Shaping an antibody interface against a DUF2147 protein

A tryptophan, with an aspartate as its neighbor, marked the site studied here on a DUF2147 domain-containing protein from Alphaproteobacteria. The binder was an antibody Fv. Every structure and effect on binding below came from computational prediction, not from a laboratory test.

Target sequence: MKFLSMSTVILSLFSSIASADPLVGIWQTVNDDNGNFGHVKIETCDDSLCGVLVTSFGPDLKPRESEHVGRTLIWDMKNLGGGKYGEGKIYSPDRDKTYSSKLVLDGDRLKVSGCVLFICRDGGTWRRAQ

Starting Fv: VH: QVQLVQSGAEVKKPGSSVKVSCKASGGSFSFYALSWVRQAPGQGLEYLGYIKPYRDKANYNEKFKGRVTITADKSTSTAYMELSSLRSEDTAVYYCARSRQLARGFAGGLDVWGQGTMVTVSS VL: DVVMTQSPLSLPVTLGQPASISCRSSQSLVDSDGNNYLNWFQQRPGQSPRRLIYKGSKRSSGVPDRFSGSGSGTDFTLKISRVEAEDVGVYYCMQTLQNPPTFGQGTKLEIK

Predicted complex (target, then binder):
Amino acid sequence: MKFLSMSTVILSLFSSIASADPLVGIWQTVNDDNGNFGHVKIETCDDSLCGVLVTSFGPDLKPRESEHVGRTLIWDMKNLGGGKYGEGKIYSPDRDKTYSSKLVLDGDRLKVSGCVLFICRDGGTWRRAQ
Amino acid sequence: QVQLVQSGAEVKKPGSSVKVSCKASGGSFSFYALSWVRQAPGQGLEYLGYIKPYRDKANYNEKFKGRVTITADKSTSTAYMELSSLRSEDTAVYYCARSRQLARGFAGGLDVWGQGTMVTVSS
Amino acid sequence: DVVMTQSPLSLPVTLGQPASISCRSSQSLVDSDGNNYLNWFQQRPGQSPRRLIYKGSKRSSGVPDRFSGSGSGTDFTLKISRVEAEDVGVYYCMQTLQNPPTFGQGTKLEIK
């Protein structure tokens, strides 16, 4: 965290503390049952973190058209500290269902969990995309 | 940061068409829905429809279906709303506004608004 | 369409006094994710609308804390704890759960 500096002589600037949440970035999902996967862009949205599907890929690893591109798949996600995120929701396009979601960030890996009515599905571990 | 800048005021005759533009800057254009809302003088707000620019797919309020066409050009980060067969009751300020799409496929919250475009329809 | 009904439609208020605006929806605005899809907007004279409150009760960035939203389901309230001269304008509620999104009629806040 830095303070403030400015230019030389002095000016003073308001430096914003500009650390983005470590979760911010583009993440590659696990493959679905048909070998398809996506890139989800996570960003801040209002007072939480959201994830938007920005690209869909087929099993040939090439971009493919998907009606779900541009949809928010993760929302209301809060940083709980220690690499843990919770209180959020995740939408699964292949299941057409929304789950309560928790995430655990460890470097370039993101463990995803989703639950409905105490039934939880491990969403796998996503990898940070370049 | 994100800004929506609309085209200027227009004066039109009954029976003609108007096309209003809305240019987005400072954010990812393709991954939001762009909505159009109008306000007749002294009246409330009325929703016209939205577009998802990546899908190039518009959804319309049924009241305006058939007269409103909403399009987008990703290369210029610009959405357009065209209203045809204009009548005097179409005189209004037309706003574009941004929202994040949810899985239900409709616009959520309108967190950034354009400055509005006055369209006057008179003989 | 979901009908949004605001009350009152005209609200004269003395500077420094509280103001309260009610919004009722013809259908519940709570989705399966637990959120209320209800927003409040302020439109000052001659300006575009500005979002004040989202999800029924959450204040948008840059909105003074004298503005608060409450309620759930079909009944929502916007409160201004101490009205200031800059608060003059029209206030709208809007639902975004059902297509098409719909607005309340507006509540004109004026200083007496």

The prefixes H: and L: mark the binder's heavy and light chains, and target residues have no prefix. Numbering is sequential along each chain. Each trial altered the best design so far, called the reference, and was compared with it.

Trial 1 made L:Y54N and L:K55H. The framework tyrosine had rested against D46 and hydrogen-bonded to D47, while the CDR-L2 lysine formed a salt bridge with D76. Once these changes were made, the predicted interaction was severely undermined. No reliable pose emerged, perhaps because the shorter side chains served this acidic patch poorly.

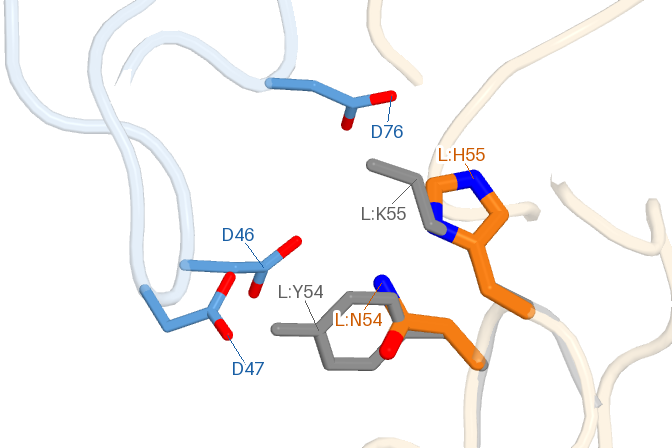
L:Y54N and L:K55H near D46, D47 and D76, with old side chains gray, new ones orange and target residues blue. Throughout, dashed lines are the polar contacts of just the one model drawn; the text follows the consensus of the predictions, so the two can differ.

Trial 2 paired H:Y32H in CDR-H1 with H:R100K in CDR-H3. The tyrosine had hydrogen-bonded to E43, and the arginine had formed a salt bridge with it while lying against C45 and C50. When introduced, the pair greatly improved predicted binding, and this became the reference. Histidine kept the E43 bond, while lysine lay along E43 and C45 and bonded to the T44 backbone. The smaller residues may have fitted better together, but neither could be credited alone.

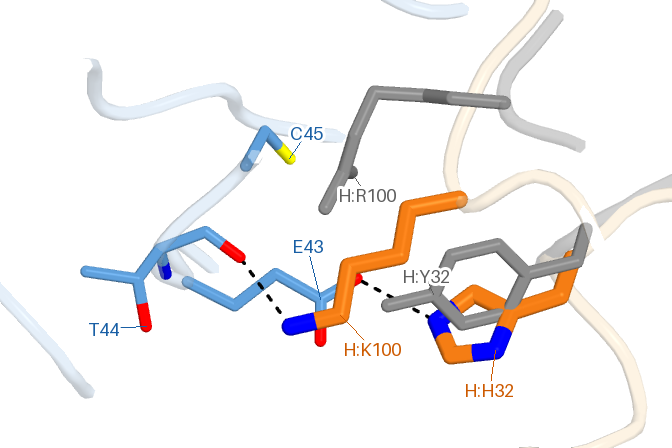
H:R100K and H:Y32H near E43, T44 and C45.

Trial 3 combined H:R55G, H:A103G, H:R104K and L:D33R. H:R55 in CDR-H2 had bonded to the S66 and E67 backbone, H:A103 touched T72 and W75, H:R104 grazed W75, and L:D33 in CDR-L1 sat near D76. With these in the binder, predicted affinity fell steeply. The Fv docked differently, with H:K104 pairing with D96. Two new glycines may have loosened the loops.

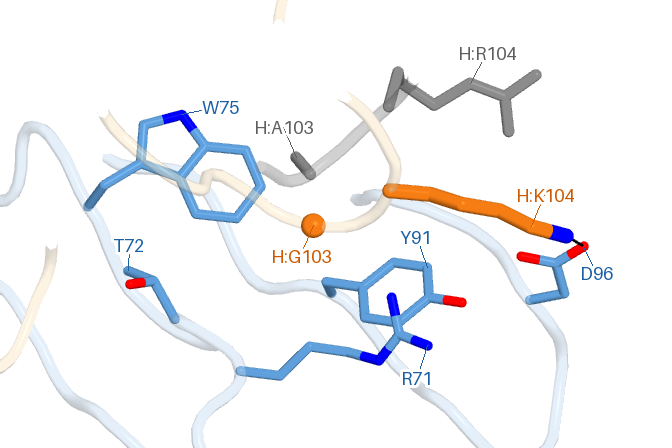
H:A103G and H:R104K near R71, T72, W75, Y91 and D96.

Trial 4 made H:K100M, H:A103F, L:D33E and L:Y54K. The old heavy-chain residues had touched E43 through C45, T72 and W75, while L:D33 neighbored D76 and L:Y54 held D46 and D47. Once they were replaced, the modelled interaction was much weaker. Without a dependable pose, the cause remained unclear.

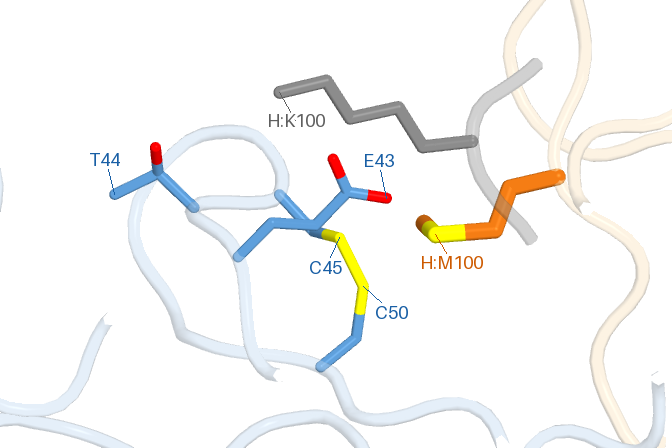
H:K100M near E43, T44, C45 and C50.

Trial 5 made H:K100R and H:Q101T, where lysine had contacted E43 through C45 and glutamine had leaned on C50. When introduced, these changes badly impaired predicted binding. Arginine only grazed T44 and C45, threonine found no lasting partner, and H:H32 lost E43, suggesting a loosened hold on that strand.

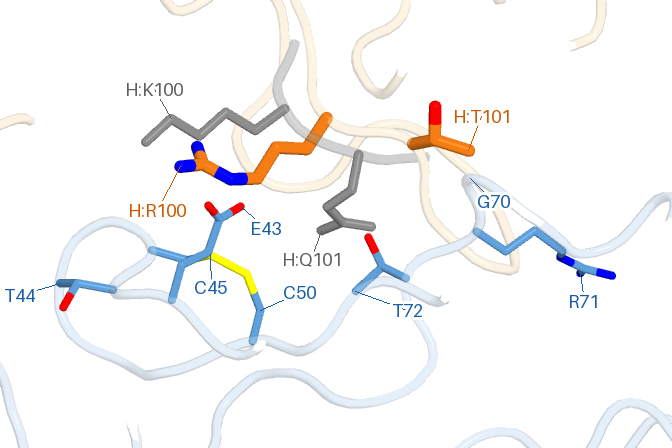
H:Q101T and H:K100R near E43, C45, C50 and T72.

Trial 6 made H:Y54F in CDR-H2 and L:K58N in CDR-L2. The tyrosine had rested on V69, and the lysine had paired with D47 near the like-charged K78. With both changes in place, computed affinity fell sharply. Phenylalanine still met V69, but asparagine scarcely reached D47. The lost salt bridge seemed the likelier cause, although the missing hydroxyl could have contributed.

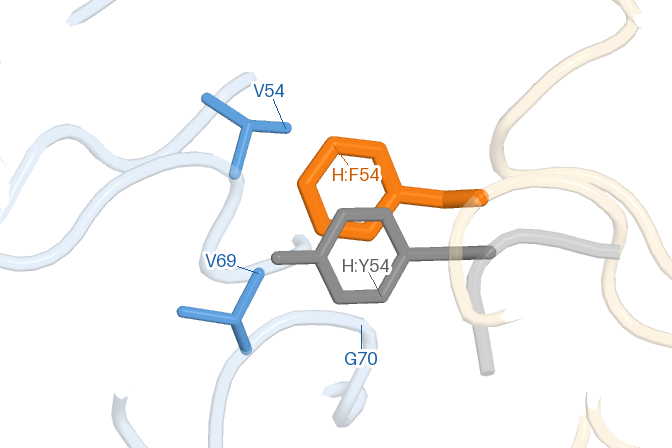
H:Y54F near V54, V69 and G70.

Trial 7 combined H:Y54S, H:R55S, L:D33S and L:Y54W. The heavy-chain pair had contacted V69, S66 and E67, L:D33 lay near D76, and L:Y54 held D46 and D47. Once the changes were made, the predicted interaction was deeply undermined. No trustworthy pose formed, though serines would plausibly have covered less of the target loop.

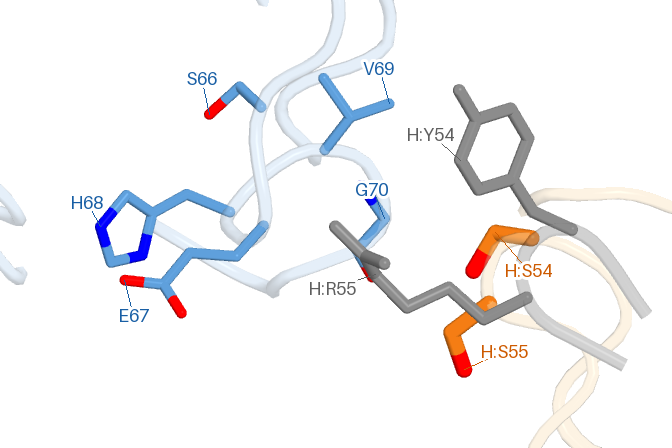
H:R55S and H:Y54S near S66 through G70.

Trial 8 made H:H32Y and H:Q101T, replacing a hydrogen-bond partner of E43 and a glutamine resting on C50. When introduced, they greatly impaired modelled binding. The pose was too uncertain to explain why, although H:Q101T was shared with trial 5.

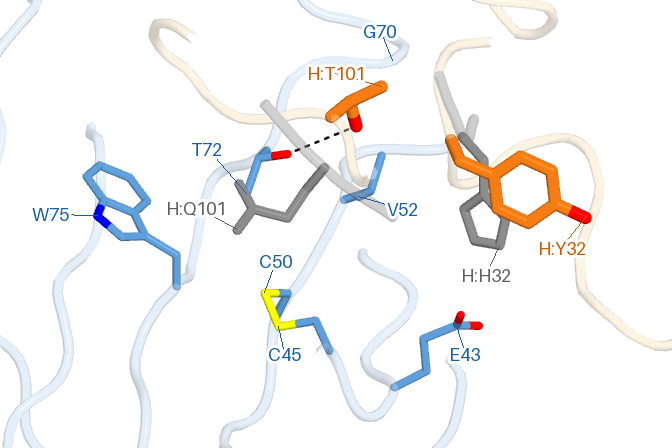
H:Q101T and H:H32Y near E43, C45, C50 and T72.

Trial 9 combined H:K52E, H:K100R, H:Q101T and H:A107L. H:K52 in CDR-H2 and H:A107 in CDR-H3 had lacked stable contacts, while H:K100 touched E43 through C45 and H:Q101 touched C50. With these in the binder, predicted affinity rose, and the variant became the reference. In a shifted pose, H:E52 formed a salt bridge with R71 and H:L107 settled against W75. H:R100 paired with E43 across C45 and C50, H:T101 bonded backbone to backbone with T72, and H:L102 met T72 and W75, although H:H32 lost E43. Since H:K100R and H:Q101T by themselves had fared badly in trial 5, the difference lay with H:K52E, H:A107L or both, probably through charge pairing and hydrophobic cover for the tryptophan.

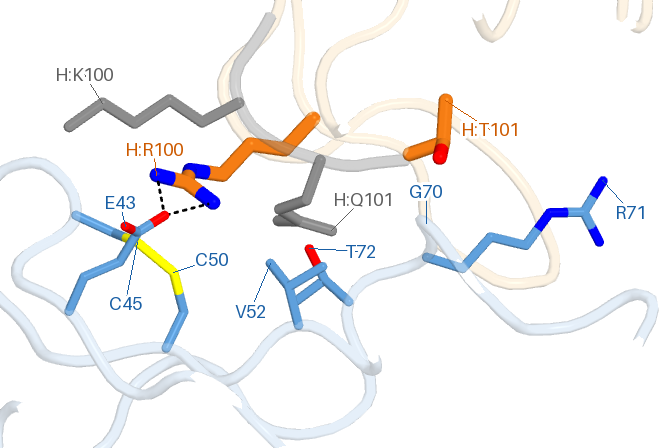
H:K100R and H:Q101T near E43, C45, C50, R71 and T72.

Trial 10 made H:E52M and H:A103P, at residues that had paired with R71 and touched Y91, respectively. Once both were made, the predicted interaction was weakened. Proline contacted W75 and Y91, but methionine merely brushed V69 through R71, which pointed to the lost charge pair.

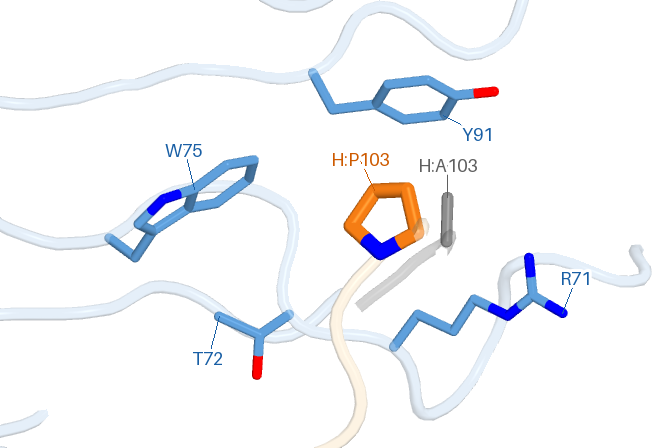
H:A103P near R71, T72, W75 and Y91.

Trial 11 made H:R100Y and L:N35D. The arginine had held E43, C45 and C50, and the CDR-L1 asparagine had hydrogen-bonded to D76. When introduced, the changes severely impaired predicted binding. The pose shifted, tyrosine moved onto T72, and both the R71 salt bridge and the contact of H:L107 with W75 vanished. L:D35 paired with K89 but faced D76, which probably repelled it.

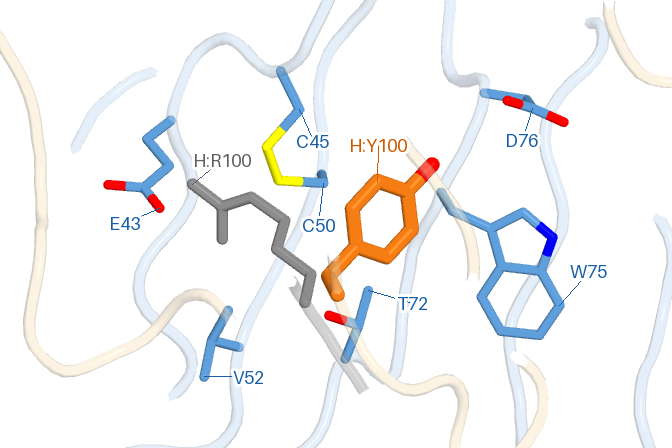
H:R100Y near E43, C45, C50 and T72.

Trial 12 made H:R100N and H:T101Q, where arginine had held E43 and both cysteines, and threonine had bonded to the T72 backbone. With this pair in place, computed affinity fell. Asparagine bonded to D46, glutamine covered the cysteines, and H:L102 took over the backbone bond while leaving W75. These substitutes apparently did not make up for the lost packing and E43 salt bridge.

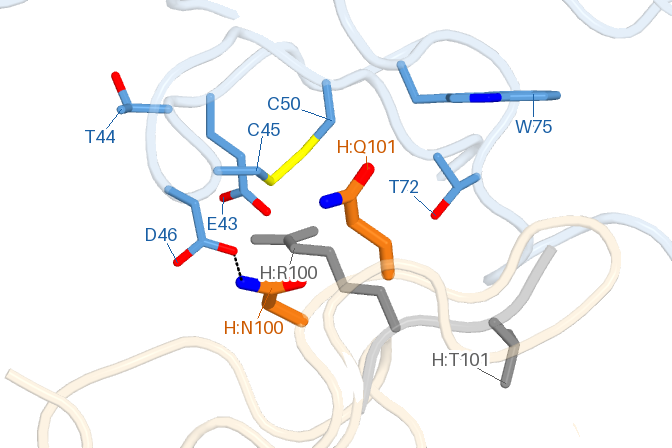
H:R100N and H:T101Q near E43, C45, D46, C50 and T72.

Trial 13 made H:L107I and L:N35D, at residues that had contacted W75 and D76, respectively. Once they were made, the modelled interaction was greatly weakened. Isoleucine made no lasting contact, and H:L102 slipped off T72 and W75. L:D35 bonded to W75 and K89 but again faced D76. Altered branching, charge repulsion or both could have been responsible.

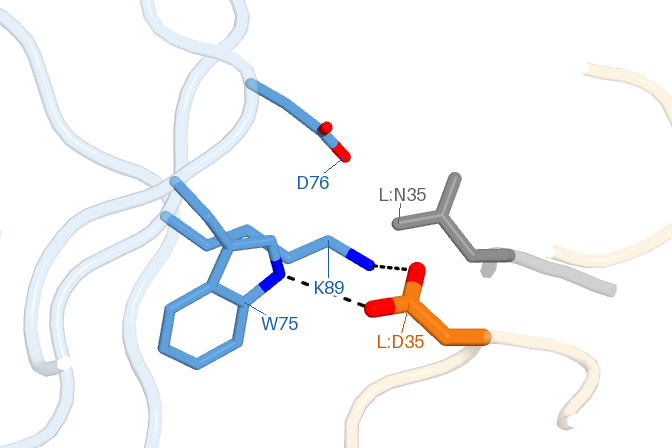
L:N35D near W75, D76 and K89.

Trial 14 combined H:R55M, H:A103F, L:D33Q and L:Y37V. In that order, the old residues had held E67, touched Y91, contacted W75 and K89, and grazed W75. When introduced, the set badly impaired predicted binding. No reliable pose remained. Phenylalanine may have crowded the site, here and in trial 4, but it was never tested alone.

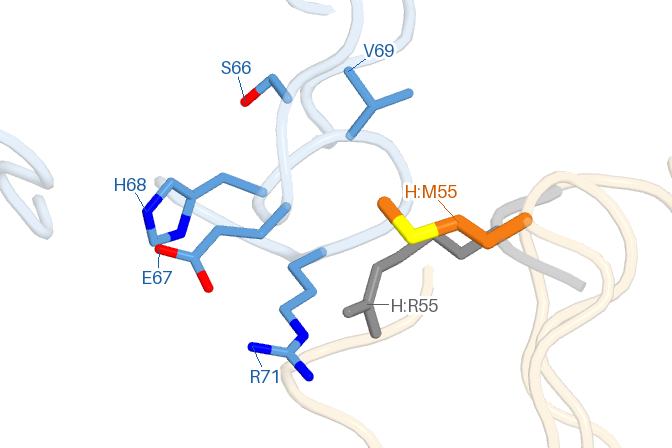
H:R55M near S66, E67, V69 and R71.

Trial 15 altered CDR-H3 with H:R100N, H:T101G, H:A103P and H:G105R. The first three positions had engaged E43 and the cysteines, T72, and Y91, while H:G105 had no stable partner. With all four in place, predicted affinity fell steeply. The pose shifted and lost the R71 salt bridge. Proline's backbone bonded to T72, but glycine only grazed C45 and neither H:N100 nor H:R105 held the target, so the loop had probably lost its anchor.

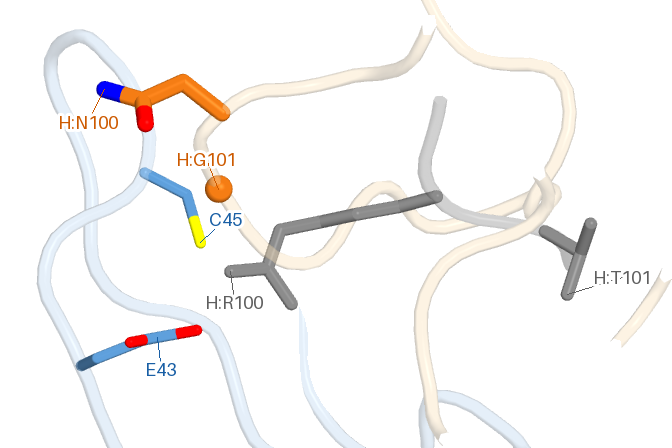
H:R100N and H:T101G near E43 and C45.

Trial 16 made H:R55Y and L:Y54A. The arginine had lain along E67 and bonded to its backbone, and the tyrosine had held D46 and D47. Once both were replaced, the predicted interaction was severely undermined. The pose was unresolved, as in every trial that replaced L:Y54, suggesting that its ring and hydroxyl mattered.

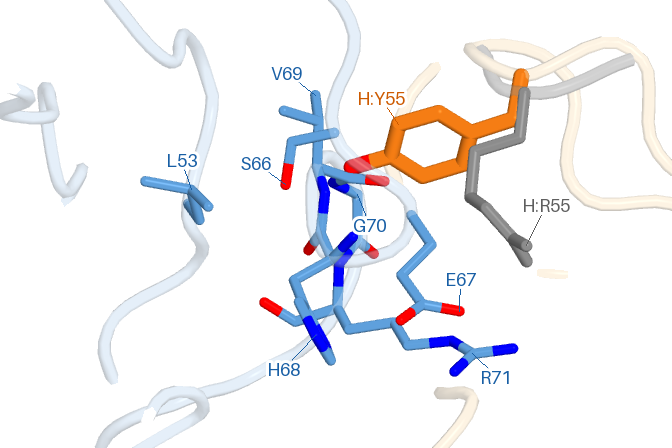
H:R55Y near S66 through R71.

Trial 17 combined H:T101N, H:L102E, H:A103P and L:N35D. The old CDR-H3 residues had spanned T72, W75 and Y91, and L:N35 had bonded to D76. When introduced, the changes greatly impaired computed binding. In a shifted pose, H:N101 met the cysteines, H:E102 and H:P103 met W75, and L:D35 paired with K89. H:R100 left E43 for D76. Added negative charge near D76 may have favored this rearrangement.

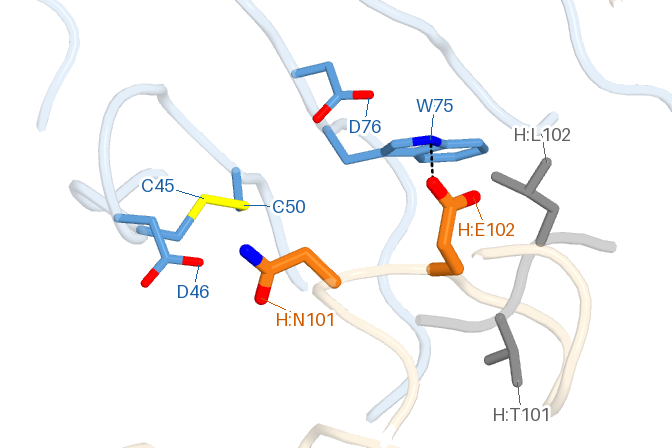
H:T101N and H:L102E near C45, C50, W75 and D76.

The best design overall came from trial 9, with predicted binding far better than at the start. It carried H:Y32H, H:K52E, H:Q101T and H:A107L, with the original arginine restored at H:100.

Final Fv: VH: QVQLVQSGAEVKKPGSSVKVSCKASGGSFSFHALSWVRQAPGQGLEYLGYIEPYRDKANYNEKFKGRVTITADKSTSTAYMELSSLRSEDTAVYYCARSRTLARGFLGGLDVWGQGTMVTVSS VL: DVVMTQSPLSLPVTLGQPASISCRSSQSLVDSDGNNYLNWFQQRPGQSPRRLIYKGSKRSSGVPDRFSGSGSGTDFTLKISRVEAEDVGVYYCMQTLQNPPTFGQGTKLEIK

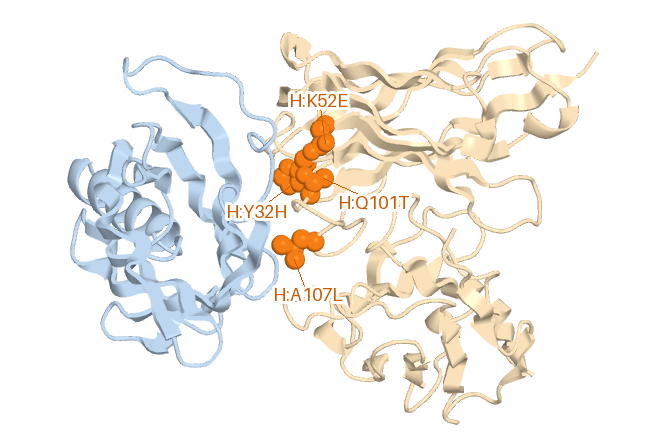
The whole final complex, with the target pale blue, the binder pale orange and side chains that differ from the start as orange spheres.

The predictions favored a binder that covered the target's hydrophobic residues and matched the charges around them. That meant leucines at H:102 and H:107 against W75, a small alanine at H:103 beside Y91, and aromatic rings at H:31 and H:54 over V52, V54 and V69. In the final pose, arginine suited H:100, spanning E43 and the cysteines, while glutamate at H:52 paired with R71, H:T101 bonded to the T72 backbone and H:R55 held E67. The acidic D46, D47 and D76 were best served by the positive L:R51, L:K55 and L:K58 and the neutral hydrogen-bonding L:Y54 and L:N35.

The predictions disfavored extra acids near D76, replacement of L:Y54 or H:R55, phenylalanine at H:103, and loss of the salt bridges to D47 or R71. Because every trial made several changes, these preferences were inferred from combinations, and the same pair of CDR-H3 changes fared very differently depending on what accompanied it.